Engineer: A single tryptophan sits among the helices of the site on our target, a putative nucleic acid-binding protein from Coriobacteriia.

The target sequence is MVVMDCSAVIEMCRNTQKGRALRQLLLEGEQVMAPDLLKIELRNVVWKYRRAGHLSEKEASLWIQTALGVVDSFVPSDVNIDEAYAEAVLREHPVYDMLYATLARRHACCLFTLDKRLVTVCQEMGVNCIEEVAL

The starting antibody Fv is VH: EVQLVQSGAEVKKPGSSVKVSCKASGYFFFLSYIHWVRQAPGQGLEWIGYISDELDSIKYAQKFQGRVTLTSDKSTSTAYMELSSLRSEDTAVYYCARMVPLGSALDVWGQGTTVTVSS VL: DIQMTQSPSSLSASVGDRVTITCRASEHIEEFLSWYQQKPGKVPKLLIYNADELEEGVPSRFSGSGSGTDFTLTISSLQPEDVATYYCQHFWNKTLTFGQGTRLEIK

A model of the two together, with the target as the first chain:
């Protein structure tokens, strides 16, 4: 089981070198989990590209479906929001990222992210983040 | 690794057409945009248009409307640019370049195809 | 169509200098501006996307800033290998446009 943040999910869908490397690290049948915040973050990313005229309605819908399909289960943010807030205060890091990090900690699983500052904070929390991928 | 490999250099006469190929490798062609850009000797970069295979989306720069045709072949992961009614000022290096989905930049470039139009 | 105007068209600087290149859009394009480096005889290489995001593998001496209509590429300490032509690029309403380019040389 792994936790992914929005950056990792999007990168896997982009077919970049990093995205393929992340996909290769997943075991066959491995479950992907995320806070339900990811649903909001994803739509905000897609909305920005729609506003800029980069995506048609059809393209945007397909992207949302594709990215959500990477995640096997979404966890309600209420489950760990208080823990995430406490860590955000302690480590001076945004609550949004701490929702992902504390969820991974609760399940003793790895967090997949492209955010290098979040990787550093996870190390301080004893959360295994994906190793820096140099493919 | 994603790579774009283009067809070889072409020498053409005025009034003819050229068709340049751009083969993507290292991953499937899903939801990516292939842009075409040219550069005349000593000049800047000039956008020609793009094609998105999966989304049936094609757009041409106004300057090339009516002379350029962009196509693709999903089975071979190859994009094509055909430019007709060639003139001497069409002499340039022609690039294909990828724009990732949810992107605004050209992150992977082909090696370029030199097209020379001369009599 | 949105026009992109780069300044300056060329410049000379010494190794170690701070170099800035600007790009102005004729209309508001938010953060959707990219910067490219093209060394002589080479294909263009992406440096910066979304105005200020550094592409993987690009040295940290490169940075971008700006939003809306005014954008800047900065090289904090110029190196000999930075001799190139630099282009800004926007993508807006499925239309892509390059600036005219800025040629950078070492004194």
């Amino acid at each position: 089981m792994v936790v992914m943040d929005c950056s990792a999910v999007i990168e896997m869908c982009r077919n970049t070198q990093k995205g393929r490397a992340l996909r290769q690290l997943l075991l066959e049948g491995e479950q992907v989990m995320a806070p339900d915040l990811l649903k909001i973050e994803l739509r905000n990313v897609v909305w920005k590209y729609r506003r800029a005229g980069h995506l048609s309605e059809k393209e945007a819908s397909l992207w949302i479906q594709t990215a959500l399909g990477v995640v096997d289960s979404f966890v309600p943010s209420d489950v760990n929001i208080d823990e995430a807030y406490a860590e955000a205060v302690l480590r001076e890091h945004p609550v949004y990222d701490m929702l992902y990090a504390t969820l991974a900690r609760r399940h003793a699983c790895c967090l997949f992210t492209l955010d290098k500052r979040l990787v550093t904070v996870c190390q301080e929390m004893g959360v295994n983040c994906i190793e820096e991928v140099a493919l | 690794e994603v790579q774009l490999v283009q067809s070889g250099a072409e020498v053409k006469k005025p009034g003819s057409s050229v068709k340049v190929s751009c083969k993507a490798s290292g991953y499937f062609f899903f939801l990516s945009y292939i842009h075409w850009v040219r550069q005349a000797p000593g000049q800047g970069l000039e956008w020609i248009g793009y094609i998105s295979d999966e989304l049936d989306s094609i757009k041409y720069a106004q300057k090339f409307q009516g002379r350029v045709t962009l196509t693709s072949d999903k089975s071979t992961s190859t994009a094509y640019m055909e430019l007709s009614s060639l003139r001497s000022e069409d002499t340039a290096v022609y690039y294909c370049a990828r724009m990732v989905p949810l992107g605004s930049a050209l992150d992977v470039w082909g090696q370029g195809t030199t097209v020379t139009v001369s009599s | 169509d949105i026009q992109m105007t780069q300044s300056p068209s060329s410049l000379s600087a010494s190794v170690g200098d701070r170099v800035t290149i600007t790009c102005r859009a004729s209309e508001h394009i938010e953060e959707f501006l990219s910067w490219y480096q093209q060394k002589p005889g080479k294909v263009p290489k992406l440096l910066i996307y979304n105005a200020d995001e550094l592409e993987e593998g690009v040295p940290s001496r490169f940075s971008g800033s700006g939003s809306g209509t005014d954008f800047t590429l900065t090289i904090s300490s110029l190196q000999p290998e930075d001799v190139a032509t630099y282009y800004c690029q926007h993508f807006w309403n499925k239309t892509l446009t390059f600036g005219q380019g800025t040629r950078l040389e070492i004194k």

Analyst: That is Trp63. Target residues go unprefixed, while H: and L: mark the binder's heavy and light chains, each numbered sequentially. Every structure and outcome here is a computed prediction, untested by experiment.

Engineer: H:Tyr27 rests against Asn15, H:Ser57 grazes Glu59, and H:Pro101 touches Trp63 while its backbone hydrogen-bonds to Arg14. Do H:p.Tyr27Asn, H:p.Ser57Lys and H:p.Pro101Ala together make the association less stable?

Analyst: Yes, it is predicted to be far less stable, and no reliable pose emerges. Losing two packing rings may matter, but no single change can be blamed.

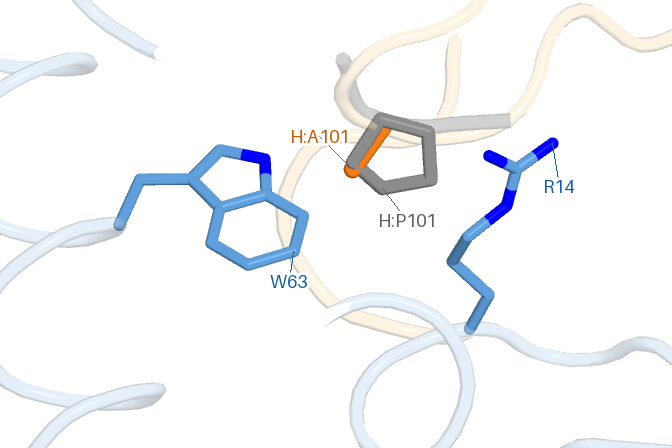
H:p.Pro101Ala beside Arg14 and Trp63, with the old side chain gray, the new one orange and target residues blue. Dashes in these pictures mark polar contacts in a single prediction; only those that persist from model to model count as bonds in the text.

Engineer: How does binding shift with H:p.Ser104Thr, L:p.Phe91Leu and L:p.Lys94Pro? The serine skims Tyr49 and His54, the phenylalanine holds His54, and the lysine bonds to Gly53, His54 and Glu59.

Analyst: Predicted binding shifts sharply downward. The pose is uncertain, so lost grip around His54 is only a guess.

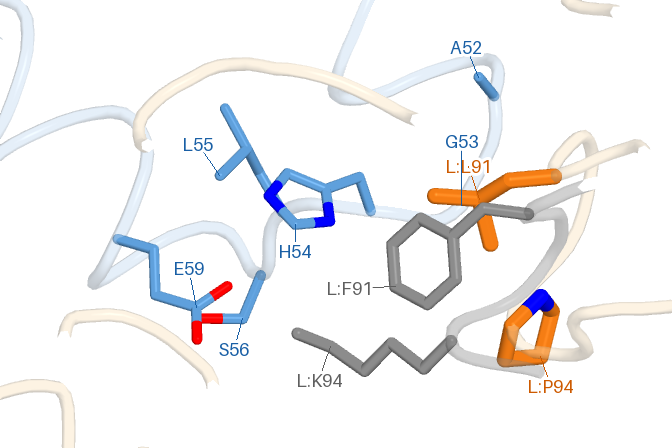
L:p.Lys94Pro and L:p.Phe91Leu near Gly53, His54 and Glu59.

Engineer: H:Val100 lies against Arg14. Is H:p.Val100Phe alone tighter, looser or the same?

Analyst: Looser, by prediction, with no dependable pose. The loop as it stands may not accommodate a ring. The starting design remains the current lead.

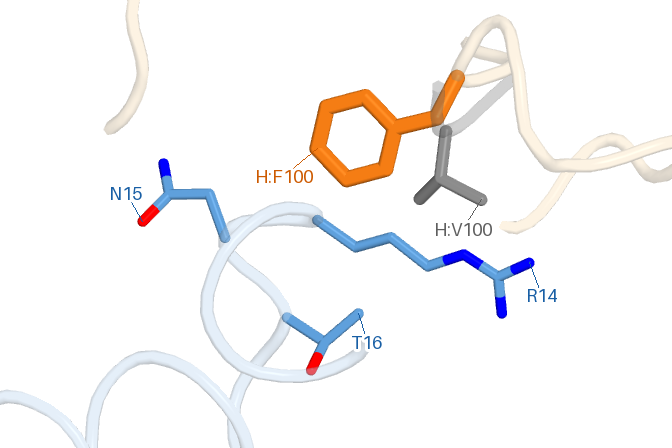
H:p.Val100Phe with Arg14, Asn15 and Thr16.

Engineer: Gain, loss or no change from H:p.Pro101Leu, H:p.Gly103Phe and L:p.Lys94Gly? The proline meets Arg14 and Trp63, the glycine brushes Tyr49 and His54, and the lysine has its salt bridge to Glu59.

Analyst: A predicted gain, making this the current lead. H:Leu101 nestles against Leu55, Glu59 and Trp63, while H:Phe103 covers Arg14, which also pairs with H:Asp107. L:Gly94 only grazes Gly53. The added hydrophobic packing plausibly outweighs the lost polar bonds.

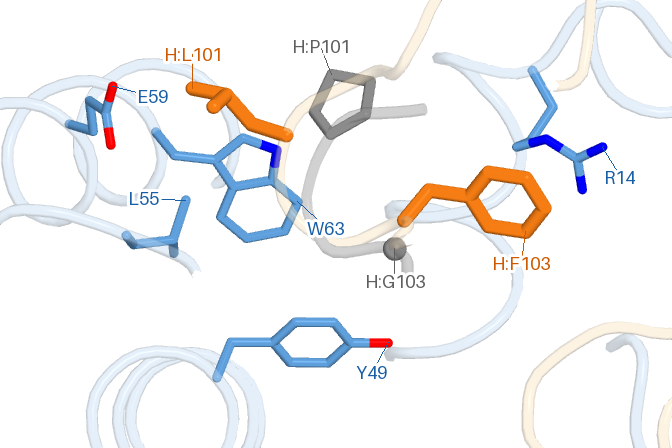
H:p.Pro101Leu and H:p.Gly103Phe among Arg14, Tyr49, Leu55, Glu59 and Trp63.

Engineer: H:Arg98 skims Cys13 through Asn15, L:Glu30 pairs with Arg51, and L:Phe32 touches Tyr49, Ala52 and His54. Do H:p.Arg98Leu, L:p.Glu30Pro and L:p.Phe32Leu destabilize the association?

Analyst: Yes, the modelled association is much less stable. H:Leu98 makes no lasting contact, L:Pro30 touches Ala52, and L:Leu32 keeps only Tyr49. Losing a salt bridge and aromatic coverage probably costs more than new contacts at Ile10 and Arg14 repay.

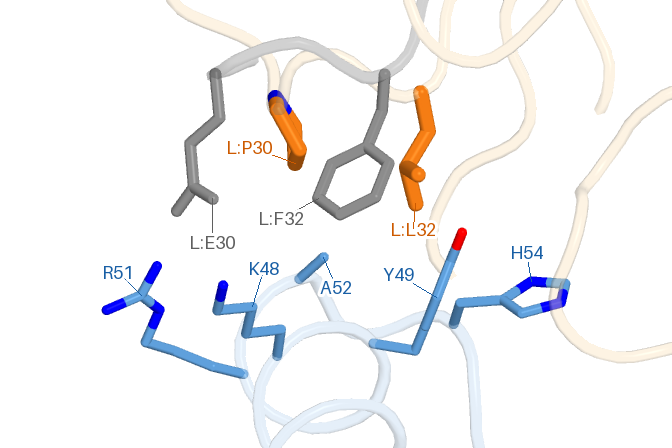
L:p.Phe32Leu and L:p.Glu30Pro near Tyr49, Arg51, Ala52 and His54.

Engineer: Which way does binding move when H:p.Arg98Leu comes with L:p.Glu56His and L:p.Phe91Leu? The glutamate hydrogen-bonds to the backbone of Gln17 and Lys18, and the phenylalanine still holds His54.

Analyst: Steeply downward in the prediction, without a trustworthy pose. Histidine may replace the carboxylate's bonds poorly, though both leucines also appear in earlier losing variants.

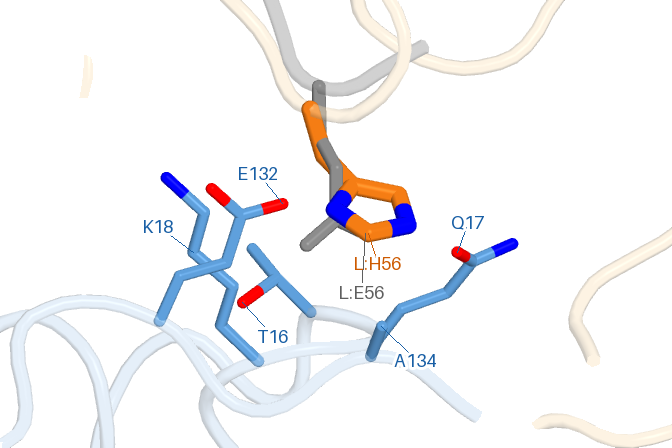
L:p.Glu56His with Thr16, Gln17 and Lys18.

Engineer: H:Leu55 leans on Glu59, and H:Ser104 just reaches Tyr49 and His54. What is the verdict on H:p.Leu55Met with H:p.Ser104Thr?

Analyst: Looser, as computed. Methionine keeps Glu59, and threonine presses on Tyr49 and His54, so the contacts don't explain the decline.

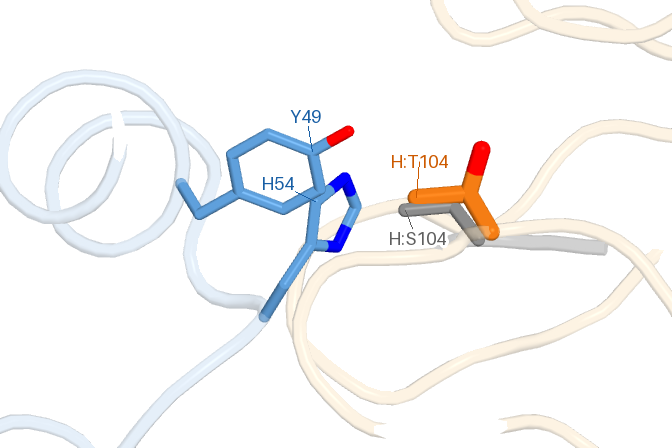
H:p.Ser104Thr beside Tyr49 and His54.

Engineer: H:Met99 has no persistent target contact. Gain, loss or no change from H:p.Met99Leu?

Analyst: A predicted gain, and it becomes the current lead. Leucine also stays off the target, but H:Phe103 reaches Ile10 and the H:Leu102 backbone bonds to His54, while the H:Asp107 salt bridge lapses. The benefit may come indirectly, through loop shape.

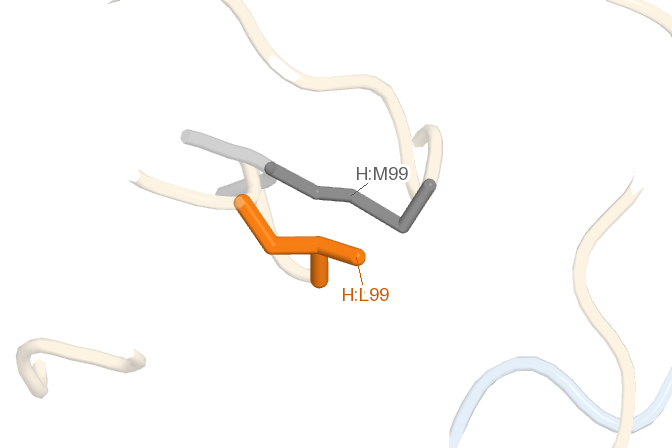
H:p.Met99Leu, with no target residue near enough to draw.

Engineer: H:Phe29 contacts Met12, Arg23 and Val70, H:Tyr33 hydrogen-bonds to Glu59, and H:Arg98 still skims Cys13 through Asn15. Is association less stable with H:p.Phe29Leu, H:p.Tyr33Trp and H:p.Arg98Tyr?

Analyst: Yes, far less in the model, with no credible pose. Each variant replacing H:Arg98 fares badly, suggesting a structural role, although none isolates it.

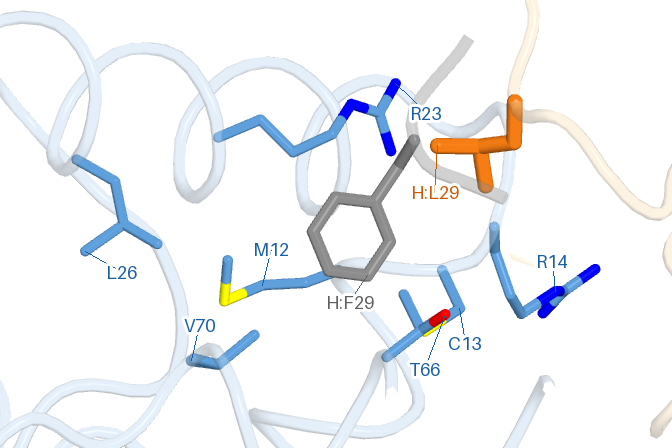
H:p.Phe29Leu near Met12, Arg23 and Val70.

Engineer: H:Val100 now grazes Cys13 and Arg14, H:Ser104 hydrogen-bonds to His54, and H:Asp107 bonds to the Asn15 backbone. How does binding shift, if at all, with H:p.Val100Phe, H:p.Ser104Gly and H:p.Asp107Glu?

Analyst: Predicted binding shifts strongly upward, and all three enter the current lead. H:Phe100 fits against Ile10, Cys13, Arg14 and Trp63. The longer H:Glu107 keeps Asn15 and adds a salt bridge to Arg14, while H:Gly104 hardly meets His54. Since the same phenylalanine hurts the starting design, its value apparently depends on the surrounding loop.

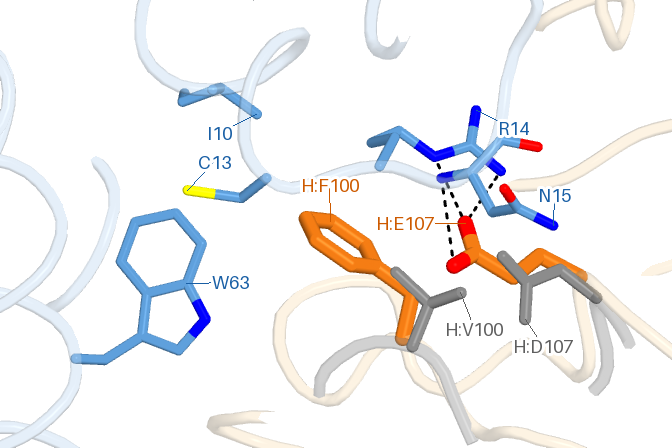
H:p.Val100Phe and H:p.Asp107Glu with Ile10, Cys13, Arg14, Asn15 and Trp63.

Engineer: Take H:p.Gly104Ala and H:p.Glu107Asp at those contacts, plus L:p.Glu31Ile, where the glutamate pairs with Lys48. Tighter, looser or the same?

Analyst: Much looser, the model says. H:Ala104 touches His54, and H:Asp107 keeps Arg14 but loses Asn15. L:Ile31 finds no steady partner, and the L:Glu30 bridge to Arg51 also goes. Weaker charge pairing is a likely contributor.

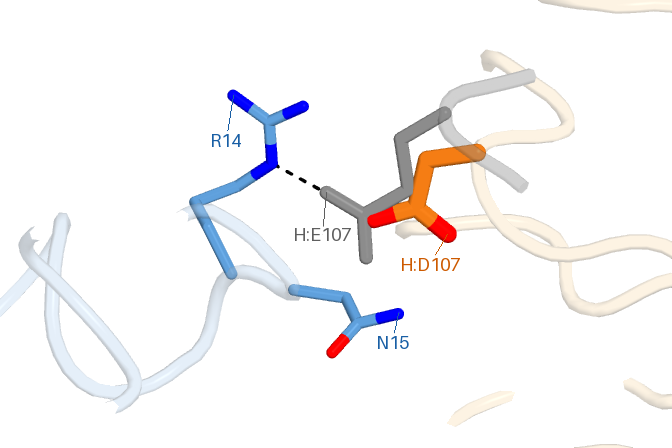
H:p.Glu107Asp beside Arg14 and Asn15.

Engineer: H:Phe30 touches Thr66, H:Leu101 meets Leu55 and Glu59, and L:Phe32 spans Lys48, Tyr49, Ala52 and His54. Gain, loss or neither from H:p.Phe30Tyr, H:p.Leu101Met and L:p.Phe32Leu?

Analyst: A predicted loss. H:Tyr30 moves to Cys13, and H:Met101 keeps the same partners. L:Leu32 retains just Ala52, and the neighboring bridge to Lys48 disappears. Leucine again seems too small to cover that helix.

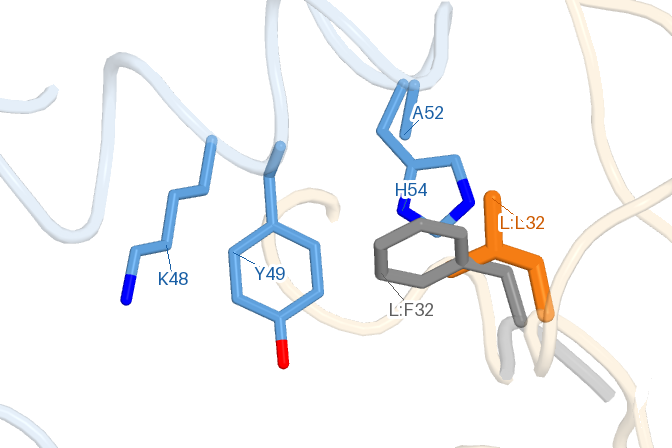
L:p.Phe32Leu with Lys48, Tyr49, Ala52 and His54.

Engineer: In the current lead, neither H:Phe29 nor H:Ala105 touches the target consistently. Do H:p.Phe29Leu and H:p.Ala105Val make association less stable?

Analyst: No, it is predicted to become more stable, and both carry forward. H:Leu29 settles against Met12 and Arg23, while H:Val105 has no regular contact. Leucine may fit better in this setting, or valine may brace the loop.

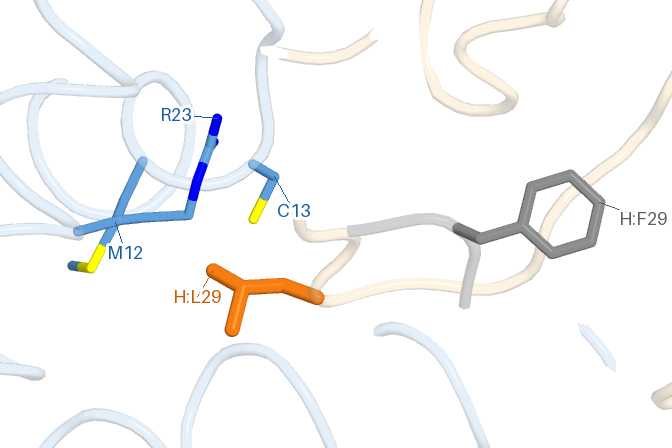
H:p.Phe29Leu near Met12 and Arg23, with the old binder overlaid on the new pose.

Engineer: H:Tyr33 hydrogen-bonds to Glu59. Does binding shift with H:p.Tyr33Gln?

Analyst: Modelled binding hardly shifts, so tyrosine stays. Glutamine also bonds to Glu59, suggesting that the donor matters more than the ring.

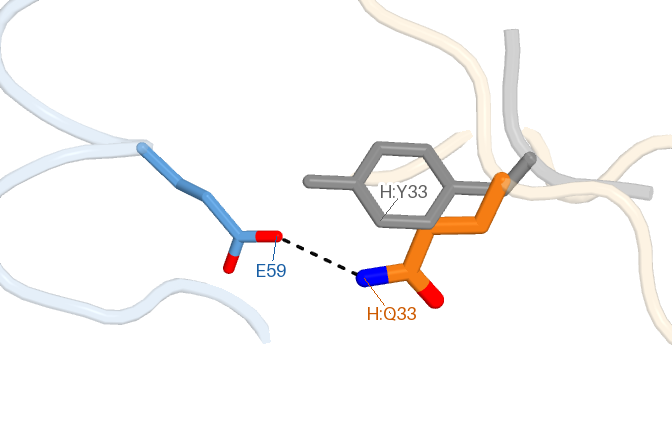
H:p.Tyr33Gln beside Glu59.

Engineer: H:Phe30 now contacts Cys13, Trp63, Thr66 and Ala67. L:Glu56 bonds to Gln17 and Lys18 but sits near the like-charged Glu11, and L:Trp92 rests on Gly53. Your verdict on H:p.Phe30Met, L:p.Glu56Tyr and L:p.Trp92Asn?

Analyst: About the same predicted binding, so the current lead stands. H:Met30 keeps all but Ala67, L:Tyr56 touches Lys18 and bonds to Glu132, and L:Asn92 bonds to the Ala52 backbone. These contacts and reduced repulsion may offset losses, including the Arg51 salt bridge.

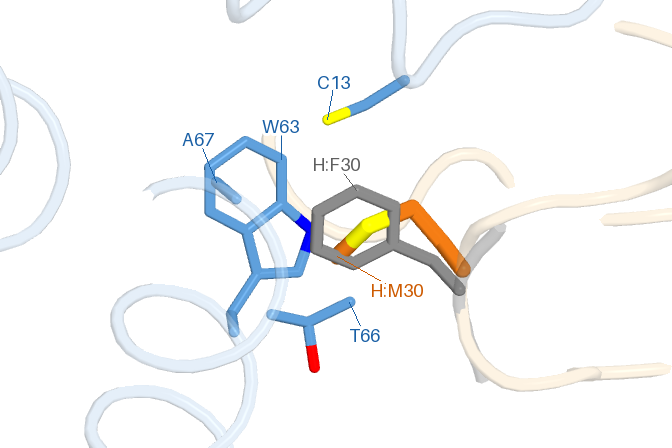
H:p.Phe30Met among Cys13, Trp63, Thr66 and Ala67.

Engineer: Which design is best overall?

Analyst: The one carrying H:p.Phe29Leu, H:p.Met99Leu, H:p.Val100Phe, H:p.Pro101Leu, H:p.Gly103Phe, H:p.Ser104Gly, H:p.Ala105Val, H:p.Asp107Glu and L:p.Lys94Gly. It is predicted to bind far better than the start, with a confidently modelled interface.

Its sequence is VH: EVQLVQSGAEVKKPGSSVKVSCKASGYFLFLSYIHWVRQAPGQGLEWIGYISDELDSIKYAQKFQGRVTLTSDKSTSTAYMELSSLRSEDTAVYYCARLFLLFGVLEVWGQGTTVTVSS VL: DIQMTQSPSSLSASVGDRVTITCRASEHIEEFLSWYQQKPGKVPKLLIYNADELEEGVPSRFSGSGSGTDFTLTISSLQPEDVATYYCQHFWNGTLTFGQGTRLEIK

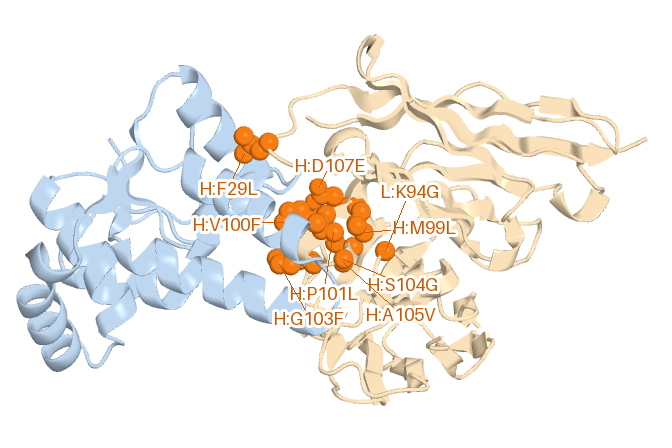
The whole final complex, target pale blue and binder pale orange, with side chains that differ from the start as orange spheres.

Engineer: What does this target want from a binder?

Analyst: The predictions favor a hydrophobic third heavy-chain loop, with H:Phe100, H:Leu101, H:Leu102 and H:Phe103 covering Ile10, Arg14, Tyr49, Leu55 and Trp63. H:Leu29 and H:Phe30 extend that surface. Around it they favor acids, with H:Glu107 facing Arg14, L:Glu30 facing Arg51 and L:Glu31 facing Lys48. A donor such as H:Tyr33 suits Glu59, and the rings of L:Phe32 and L:Phe91 suit Tyr49 and His54.

They argue against removing those acids, shrinking those light-chain rings, replacing H:Arg98 or enlarging H:Gly104, though each warning rests on combined changes. And H:Phe100 is favored only alongside a remodelled loop, so avoid adding that bulk in isolation.